# Pairing a minibinder with a strand of a Clavibacter RES domain protein

An exposed β-strand poses an awkward chemical problem. Its backbone can already hydrogen-bond to water, so a partner must replace those bonds with good geometry while accommodating the charged and greasy side chains nearby. The RES domain-containing protein from Clavibacter presented such a site to a 73-residue minibinder. All structures and changes in binding described here were predicted, not measured.

Target sequence: MPDYVRFQSAVPNRRGTFPGVFALADGLRLSGMLSDEEGEWMDAANARASESYADPRSVDPECYDRVLNPGARAWFLASATDLLAFTADYLALLDRHDVPWQELRTRTPGRIVYADDVQVIATPHTIDDWPFR

Starting binder: MSRRARRLLYLVLFDPDGEPVLAIRYSRPTDSPEALRRVAALLRENGGRVIARDERGRTYEYDLASGRWLRRR

Predicted complex (target, then binder):
Amino acid sequence: MPDYVRFQSAVPNRRGTFPGVFALADGLRLSGMLSDEEGEWMDAANARASESYADPRSVDPECYDRVLNPGARAWFLASATDLLAFTADYLALLDRHDVPWQELRTRTPGRIVYADDVQVIATPHTIDDWPFR
Amino acid sequence: MSRRARRLLYLVLFDPDGEPVLAIRYSRPTDSPEALRRVAALLRENGGRVIARDERGRTYEYDLASGRWLRRR
């Protein structure tokens, strides 16, 4: 079985969940923490990601449905070298802003509800699988 | 004792068959009480062992019966 990788907050938010790296980066922008240069970089990087990688919601609109797929979150294939390298720039942004994050690796991210060549969307095996929530 | 270098850099959960099922690496050493409580929950739900390493390279195993990290040698 392939290994899956997820980068997420090292601390839970107020709802007790662990936002992913892209949500953390977006949070920096929304809270006004990014310099103009960082904001321009992130707009370009987000645009490049949209051109290069499928949005799972566009392929399967129900993959993140909270009733059908509670707790669904994205995991990268450990073999997706280009996507992991692309993600490293966001992790560097988090490091510059002292946002603690963690890297999770597992063969069993949960029930897979969407998959492509670089990522899967999976629901946790149980609702008590923190930090997978 | 509780302020000792239990600031963890990574941990691995092994199932009862000895296979690694989850590895977590932290961007910086962590001593979050919720992270420690979550390790206990994972062990109760999955069985097995949790091995961790702190910022100084020391290795620990979580002992569910005592609720403590035990130093490995």

The binder's second strand and following loop, Val21 to Arg28, ran antiparallel to target residues Pro100 to Thr106. Its first helix lay near target Asp129 and Trp130.

## The paired strand and neighbouring helix

In round 1, the R25K, E34K variant was predicted to bind far less tightly than the starting design. Binder Arg25 had made a backbone hydrogen bond and a salt bridge with target Glu103, while Glu34, on the binder's helix, had grazed target Pro12. The variant could not be placed reliably, and neither substitution could be singled out.

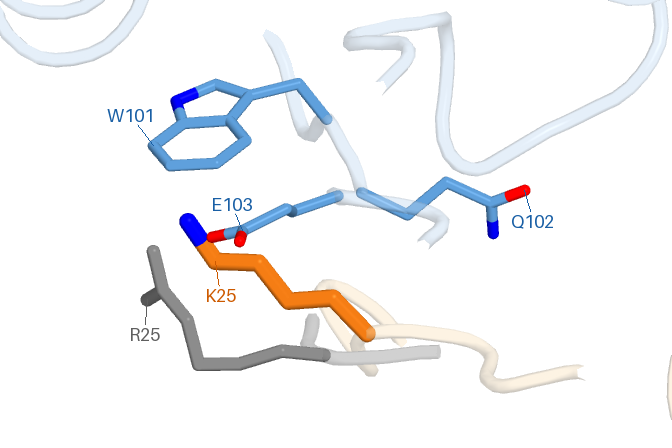
R25K overlaid on the earlier pose, with the old side chain gray, the new one orange, and target Trp101, Gln102 and Glu103 blue. Throughout, dashed lines are the polar contacts of just the one model drawn; the description keeps to bonds found in a majority of the models.

Round 2 made one substitution, R28Y, and predicted binding declined. Both side chains rested against target Pro100 from the binder's loop, so the contacts did not explain the loss.

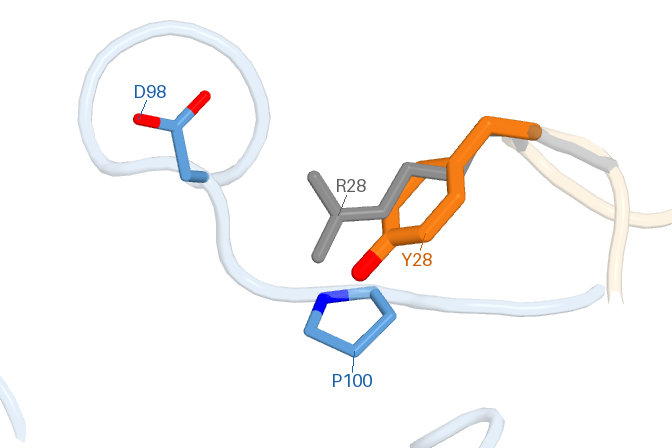
R28Y beside target Asp98 and Pro100.

Swapped in for round 3, V21E and E45H left computed binding about the same. Binder position 21 held target Thr106 through its backbone, which glutamate could also do. On the helix, histidine removed an acid from beside target Asp129 but found no lasting partner.

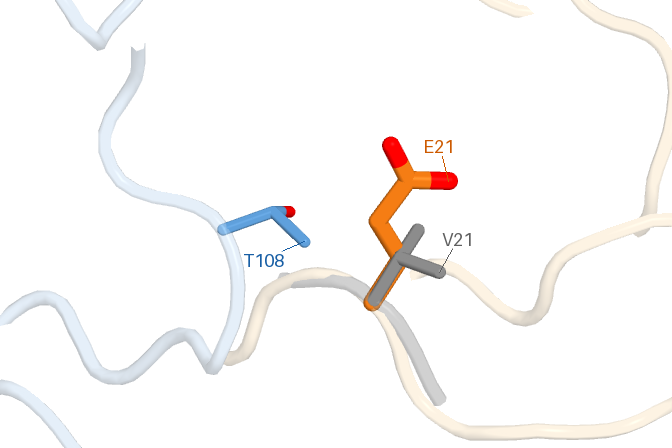
V21E near target Thr108.

In round 4, the L22M variant was modelled to bind about as tightly as the incumbent, still the starting design. Methionine, also hydrophobic, kept the strand's packing against target Leu104 and Phe132 and reached Thr106. Elsewhere, binder Arg28 met target Asp98, while binder Arg25 lost its salt bridge.

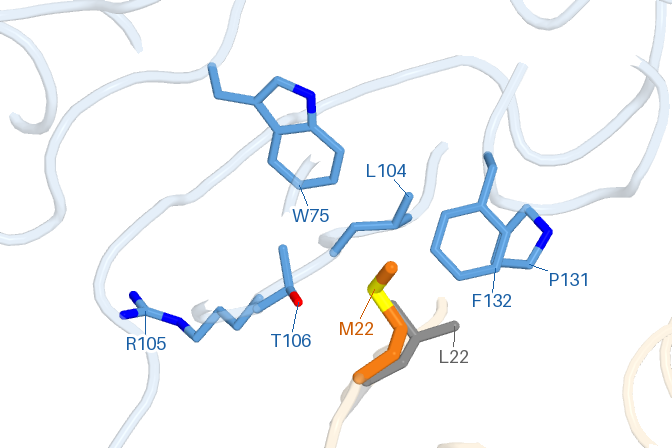
L22M among target Leu104, Thr106, Pro131 and Phe132.

Round 5 introduced E45R, and predicted binding improved. The helix had held a glutamate close to target Asp129, and arginine reversed that charge while only brushing the aspartate. Since histidine had brought no gain, positive charge may have mattered beyond removing repulsion, although V21E clouded that comparison. This variant became the incumbent.

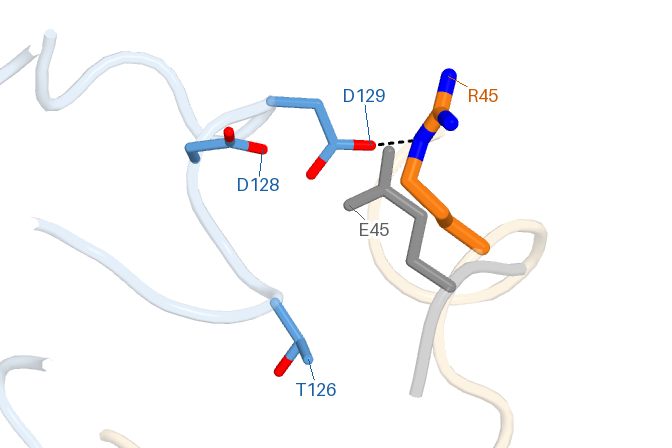
E45R near target Thr126, Asp128 and Asp129.

Placed in that incumbent for round 6, L22P and A41K severely impaired modelled binding. Binder Leu22 had lain against target Leu104 and Phe132, whereas binder Ala41, on the helix, had no persistent contact. No dependable pose emerged. Proline's ring suits a strand poorly, making it the likelier culprit, but it was not tested alone.

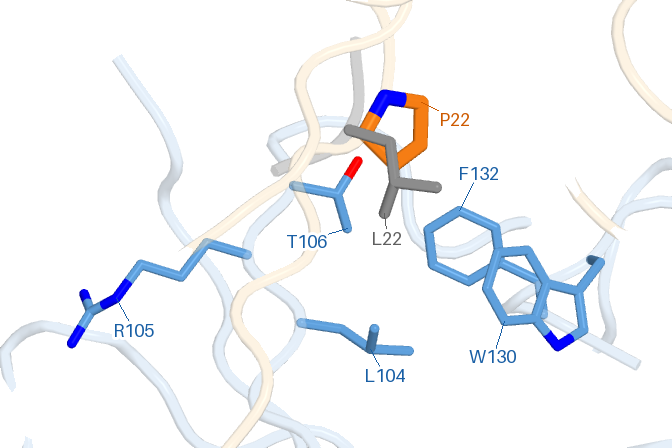
L22P with target Leu104, Thr106 and Phe132.

## The loop at target Trp101 and the binder's strands

In round 7, the S27A, N46T variant was predicted to bind far more weakly. Binder Ser27 had made two hydrogen bonds to the backbone of target Trp101, and alanine, lacking a hydroxyl, kept only the main-chain one. On the binder's helix, Thr46 met target Ile127, while Arg38 packed against target Trp130 but approached the like-charged Arg133. Either the missing bond or the altered helix contacts could have been costly.

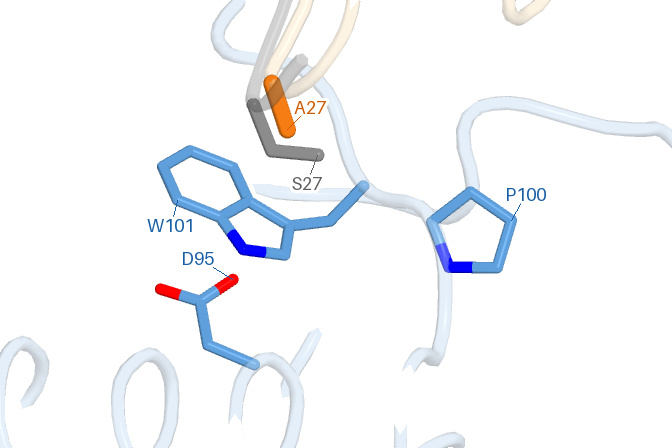
S27A beside target Asp95, Pro100 and Trp101.

Round 8 combined A23R with S27A, and computed binding fell. Binder position 23 kept its backbone bond to target Arg105, but the serine's hydroxyl bond was again missing. New packing against target Ala10 and Trp130 evidently did not compensate for the pair.

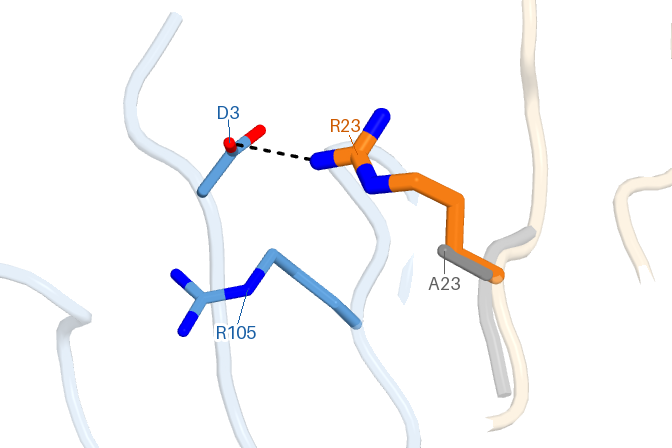
A23R near target Asp3 and Arg105.

Introduced in round 9, L13F made little difference to predicted binding. The leucine, on the binder's first strand, had no regular target partner, and the larger ring only skimmed target Phe132.

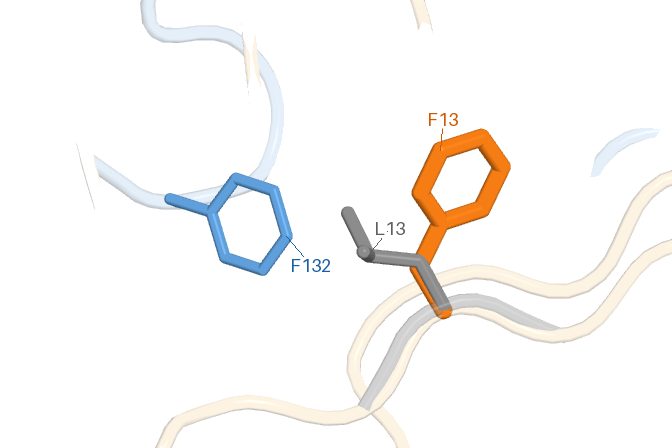
L13F near target Phe132.

In round 10, the A23S, S27R variant was expected to bind much less tightly. Binder Ser23 preserved the backbone bond to target Arg105. Binder Arg27 gained a salt bridge to target Asp95 but lost both hydrogen bonds to Trp101, and binder Arg25 lost its packing and salt bridge with target Glu103. The new ion pair seemed a poor exchange.

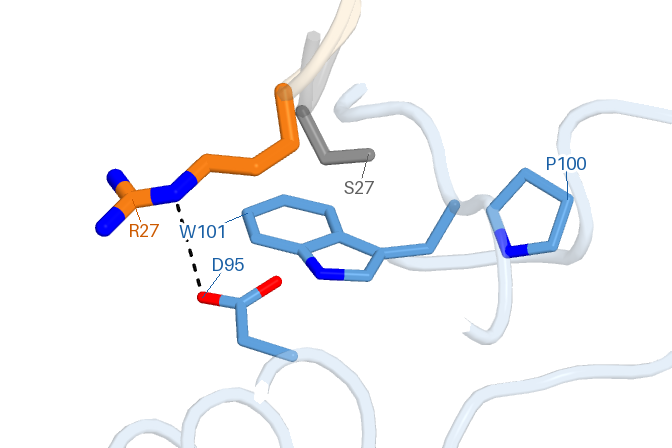
S27R with target Asp95, Pro100 and Trp101.

Round 11 paired S27A with V39S, and modelled binding dropped steeply. No trustworthy pose was available to inspect. Binder Val39 had made no stable target contact, so a polar replacement may have disturbed the helix's own packing. All three variants carrying Ala27 had fared badly, though none isolated it.

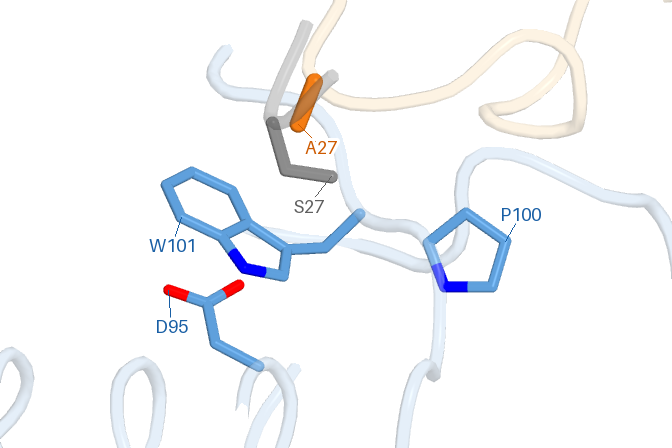
S27A overlaid on the earlier pose, beside target Asp95, Pro100 and Trp101.

## Along the target strand from Arg105 to Trp101

Swapped in for round 12, A23E and P33R boosted predicted binding, and both were carried forward. Binder Glu23 kept the backbone bond to target Arg105, with a complementary charge but no salt bridge. Helix position 33 had no consistent target contact before or after. Binder Arg38 gained a hydrogen bond to the backbone of target Pro131, while binder Arg25 lost its salt bridge. These shifts did not clearly explain the gain.

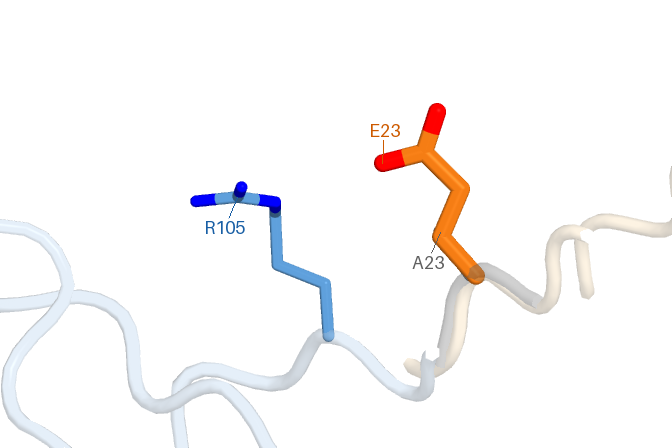
A23E beside target Arg105.

In round 13, the E23S variant was computed to bind about as well as the new incumbent. The backbone bond to target Arg105 survived, although binder Arg38 released target Pro131. Apparently neither that latter bond nor the glutamate's charge was essential.

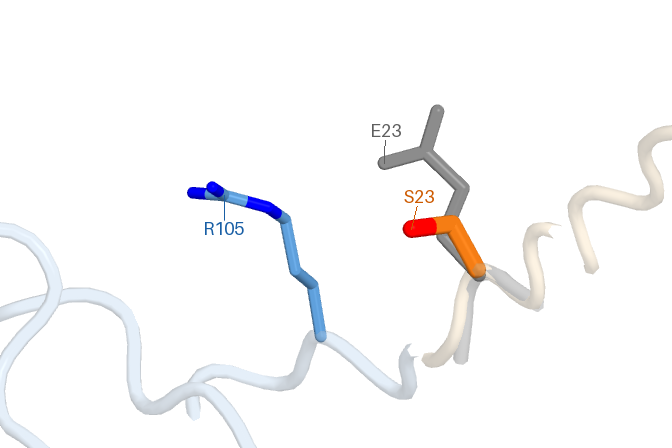
E23S beside target Arg105.

Round 14 brought E19Q and S27I, and predicted binding declined. In a binder loop, neutral Gln19 gave up a salt bridge to target Arg107. Binder Ile27 still touched target Trp101 but made neither hydrogen bond. Binder Arg28 also left target Pro100, while binder Tyr26 gained a hydrogen bond to target Gln102. Either substitution could have caused the decline.

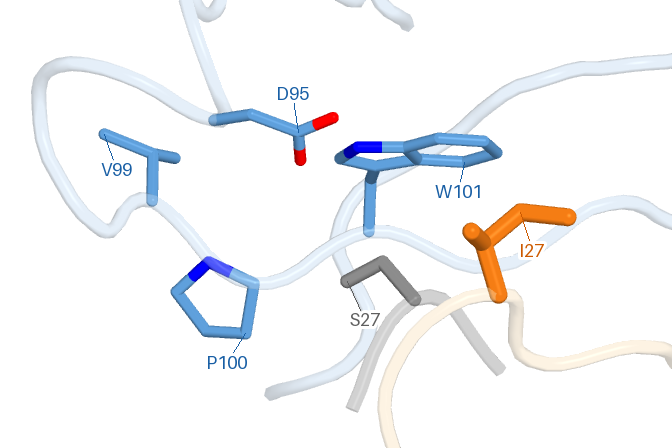
S27I among target Asp95, Val99, Pro100 and Trp101.

Put into the incumbent in round 15, R25P greatly impaired modelled binding. Binder Arg25 had paired with the backbone of target Glu103, and the variant found no convincing pose. Proline has no amide hydrogen to donate, so it probably broke the strand pairing at its centre.

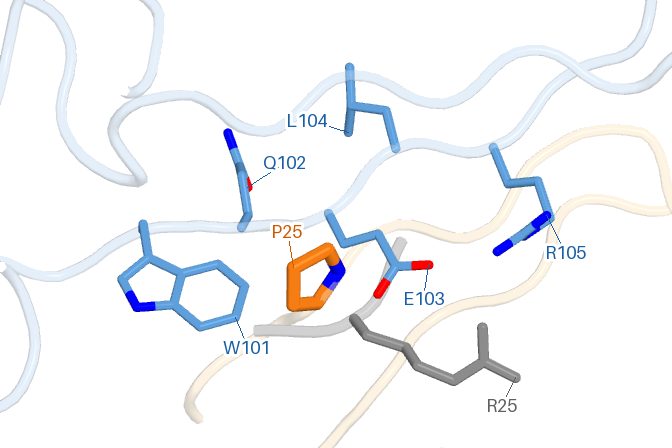
R25P overlaid on the earlier pose, along target Trp101 to Arg105.

In round 16, the S27E variant was predicted to bind far less tightly. Glutamate kept the main-chain bond to target Trp101 but lost the hydroxyl's bond and put negative charge near target Asp95. Binder Arg28 also came off target Pro100. Repulsion plausibly compounded the lost contacts.

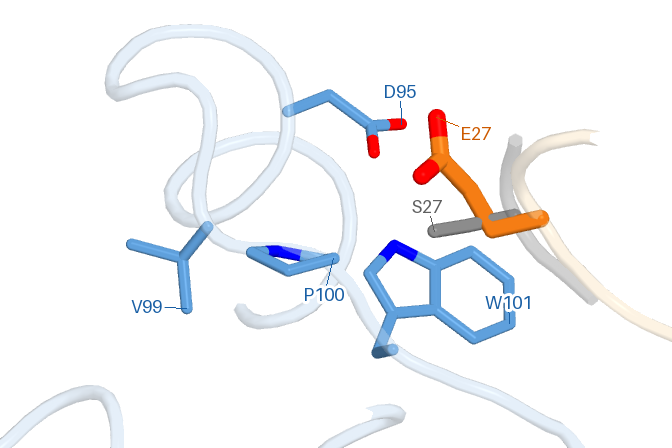
S27E among target Asp95, Val99, Pro100 and Trp101.

## The helix face, central strand and loop

Round 17 put E34Y and L42Y into the helix, and computed binding improved, giving a new incumbent. Where glutamate had grazed target Pro12, binder Tyr34 packed against both Val11 and Pro12, a nonpolar patch suited to a ring. Binder position 42 lost its faint contact with target Asp129. Binder Leu22 gained packing against target Leu104, and binder Arg28 a salt bridge to target Asp98, while the hydrogen bond to target Pro131 disappeared. Tyr34 looked the likelier contributor, but the tyrosines were never separated.

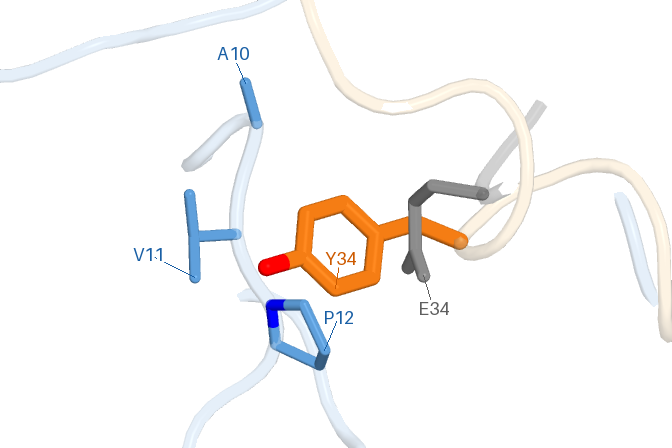
E34Y beside target Ala10, Val11 and Pro12.

Swapped in alone for round 18, R25K left predicted binding essentially unchanged. Lysine kept the backbone bond to target Glu103, packed against it, and avoided arginine's close approach to target Arg105. This cast suspicion on E34K in round 1, although the surrounding design had since changed.

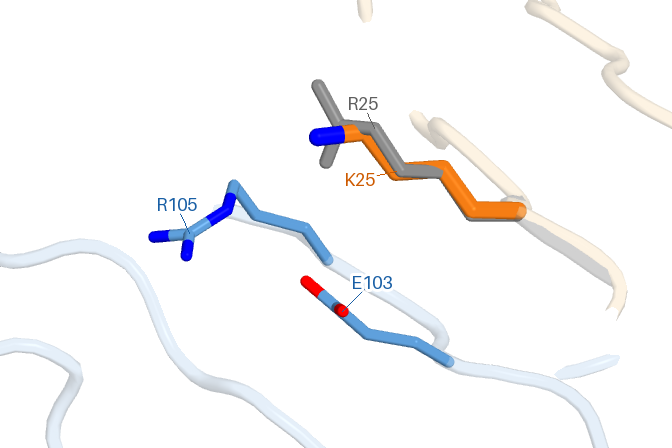
R25K with target Glu103 and Arg105.

In round 19, the S27P, R28D variant was modelled to bind about as tightly as the incumbent. Binder Pro27 touched target Trp101 without either hydrogen bond, and binder Asp28 lost hold of target Asp98 and Pro100. Elsewhere, contacts formed with target Glu103 and Trp130, while others with Pro12 and Gly16 were lost. The contacts did not explain this tolerance. Proline may have compensated by stiffening the loop, but the serine's bonds were evidently not indispensable.

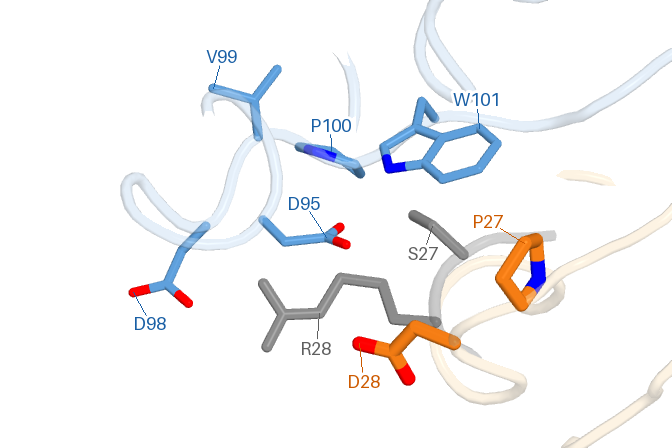
S27P and R28D near target Asp95, Asp98, Pro100 and Trp101.

## The whole interface

The best design came from round 17. It carried A23E, P33R, E34Y, L42Y and E45R, and was predicted to bind far better than the start, with a confidently modelled interface.

Final binder: MSRRARRLLYLVLFDPDGEPVLEIRYSRPTDSRYALRRVAAYLRRNGGRVIARDERGRTYEYDLASGRWLRRR

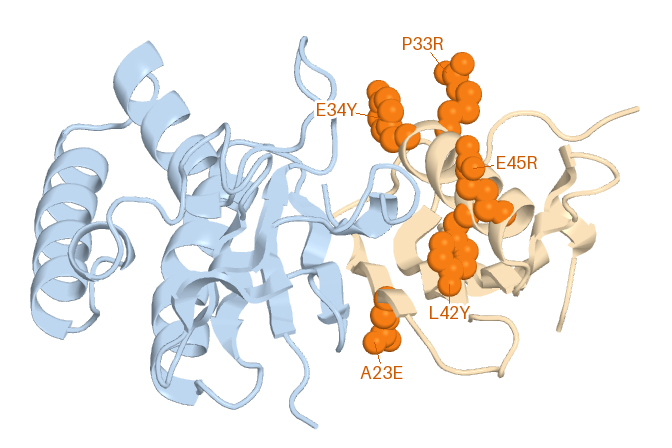
The final complex, with the target pale blue, the binder pale orange, and side chains that differ from the start as orange spheres.

The predictions favoured an intact binder strand and loop, with positions 21, 23, 25 and 27 bonding through their backbones to target Thr106, Arg105, Glu103 and Trp101. The first three tolerated some side-chain variety. Between them, a hydrophobic leucine or methionine at 22 covered target Leu104 and Phe132, while binder Ile24 and Tyr26, never varied, lay against target Gln102. In the binder's loop, Ser27 with Arg28 was matched only by proline with aspartate.

On the helix, the models favoured arginine at 45, which ultimately formed a salt bridge with target Asp128, and probably an aromatic ring at 34 against target Val11 and Pro12. Binder Arg38, also unvaried, bonded to the backbone of target Gly16 and packed against Phe18 and Trp130. The predictions argued against proline within the paired strand, tyrosine at 28, alanine or bulky side chains at 27, and acids facing target Asp95 or Asp129.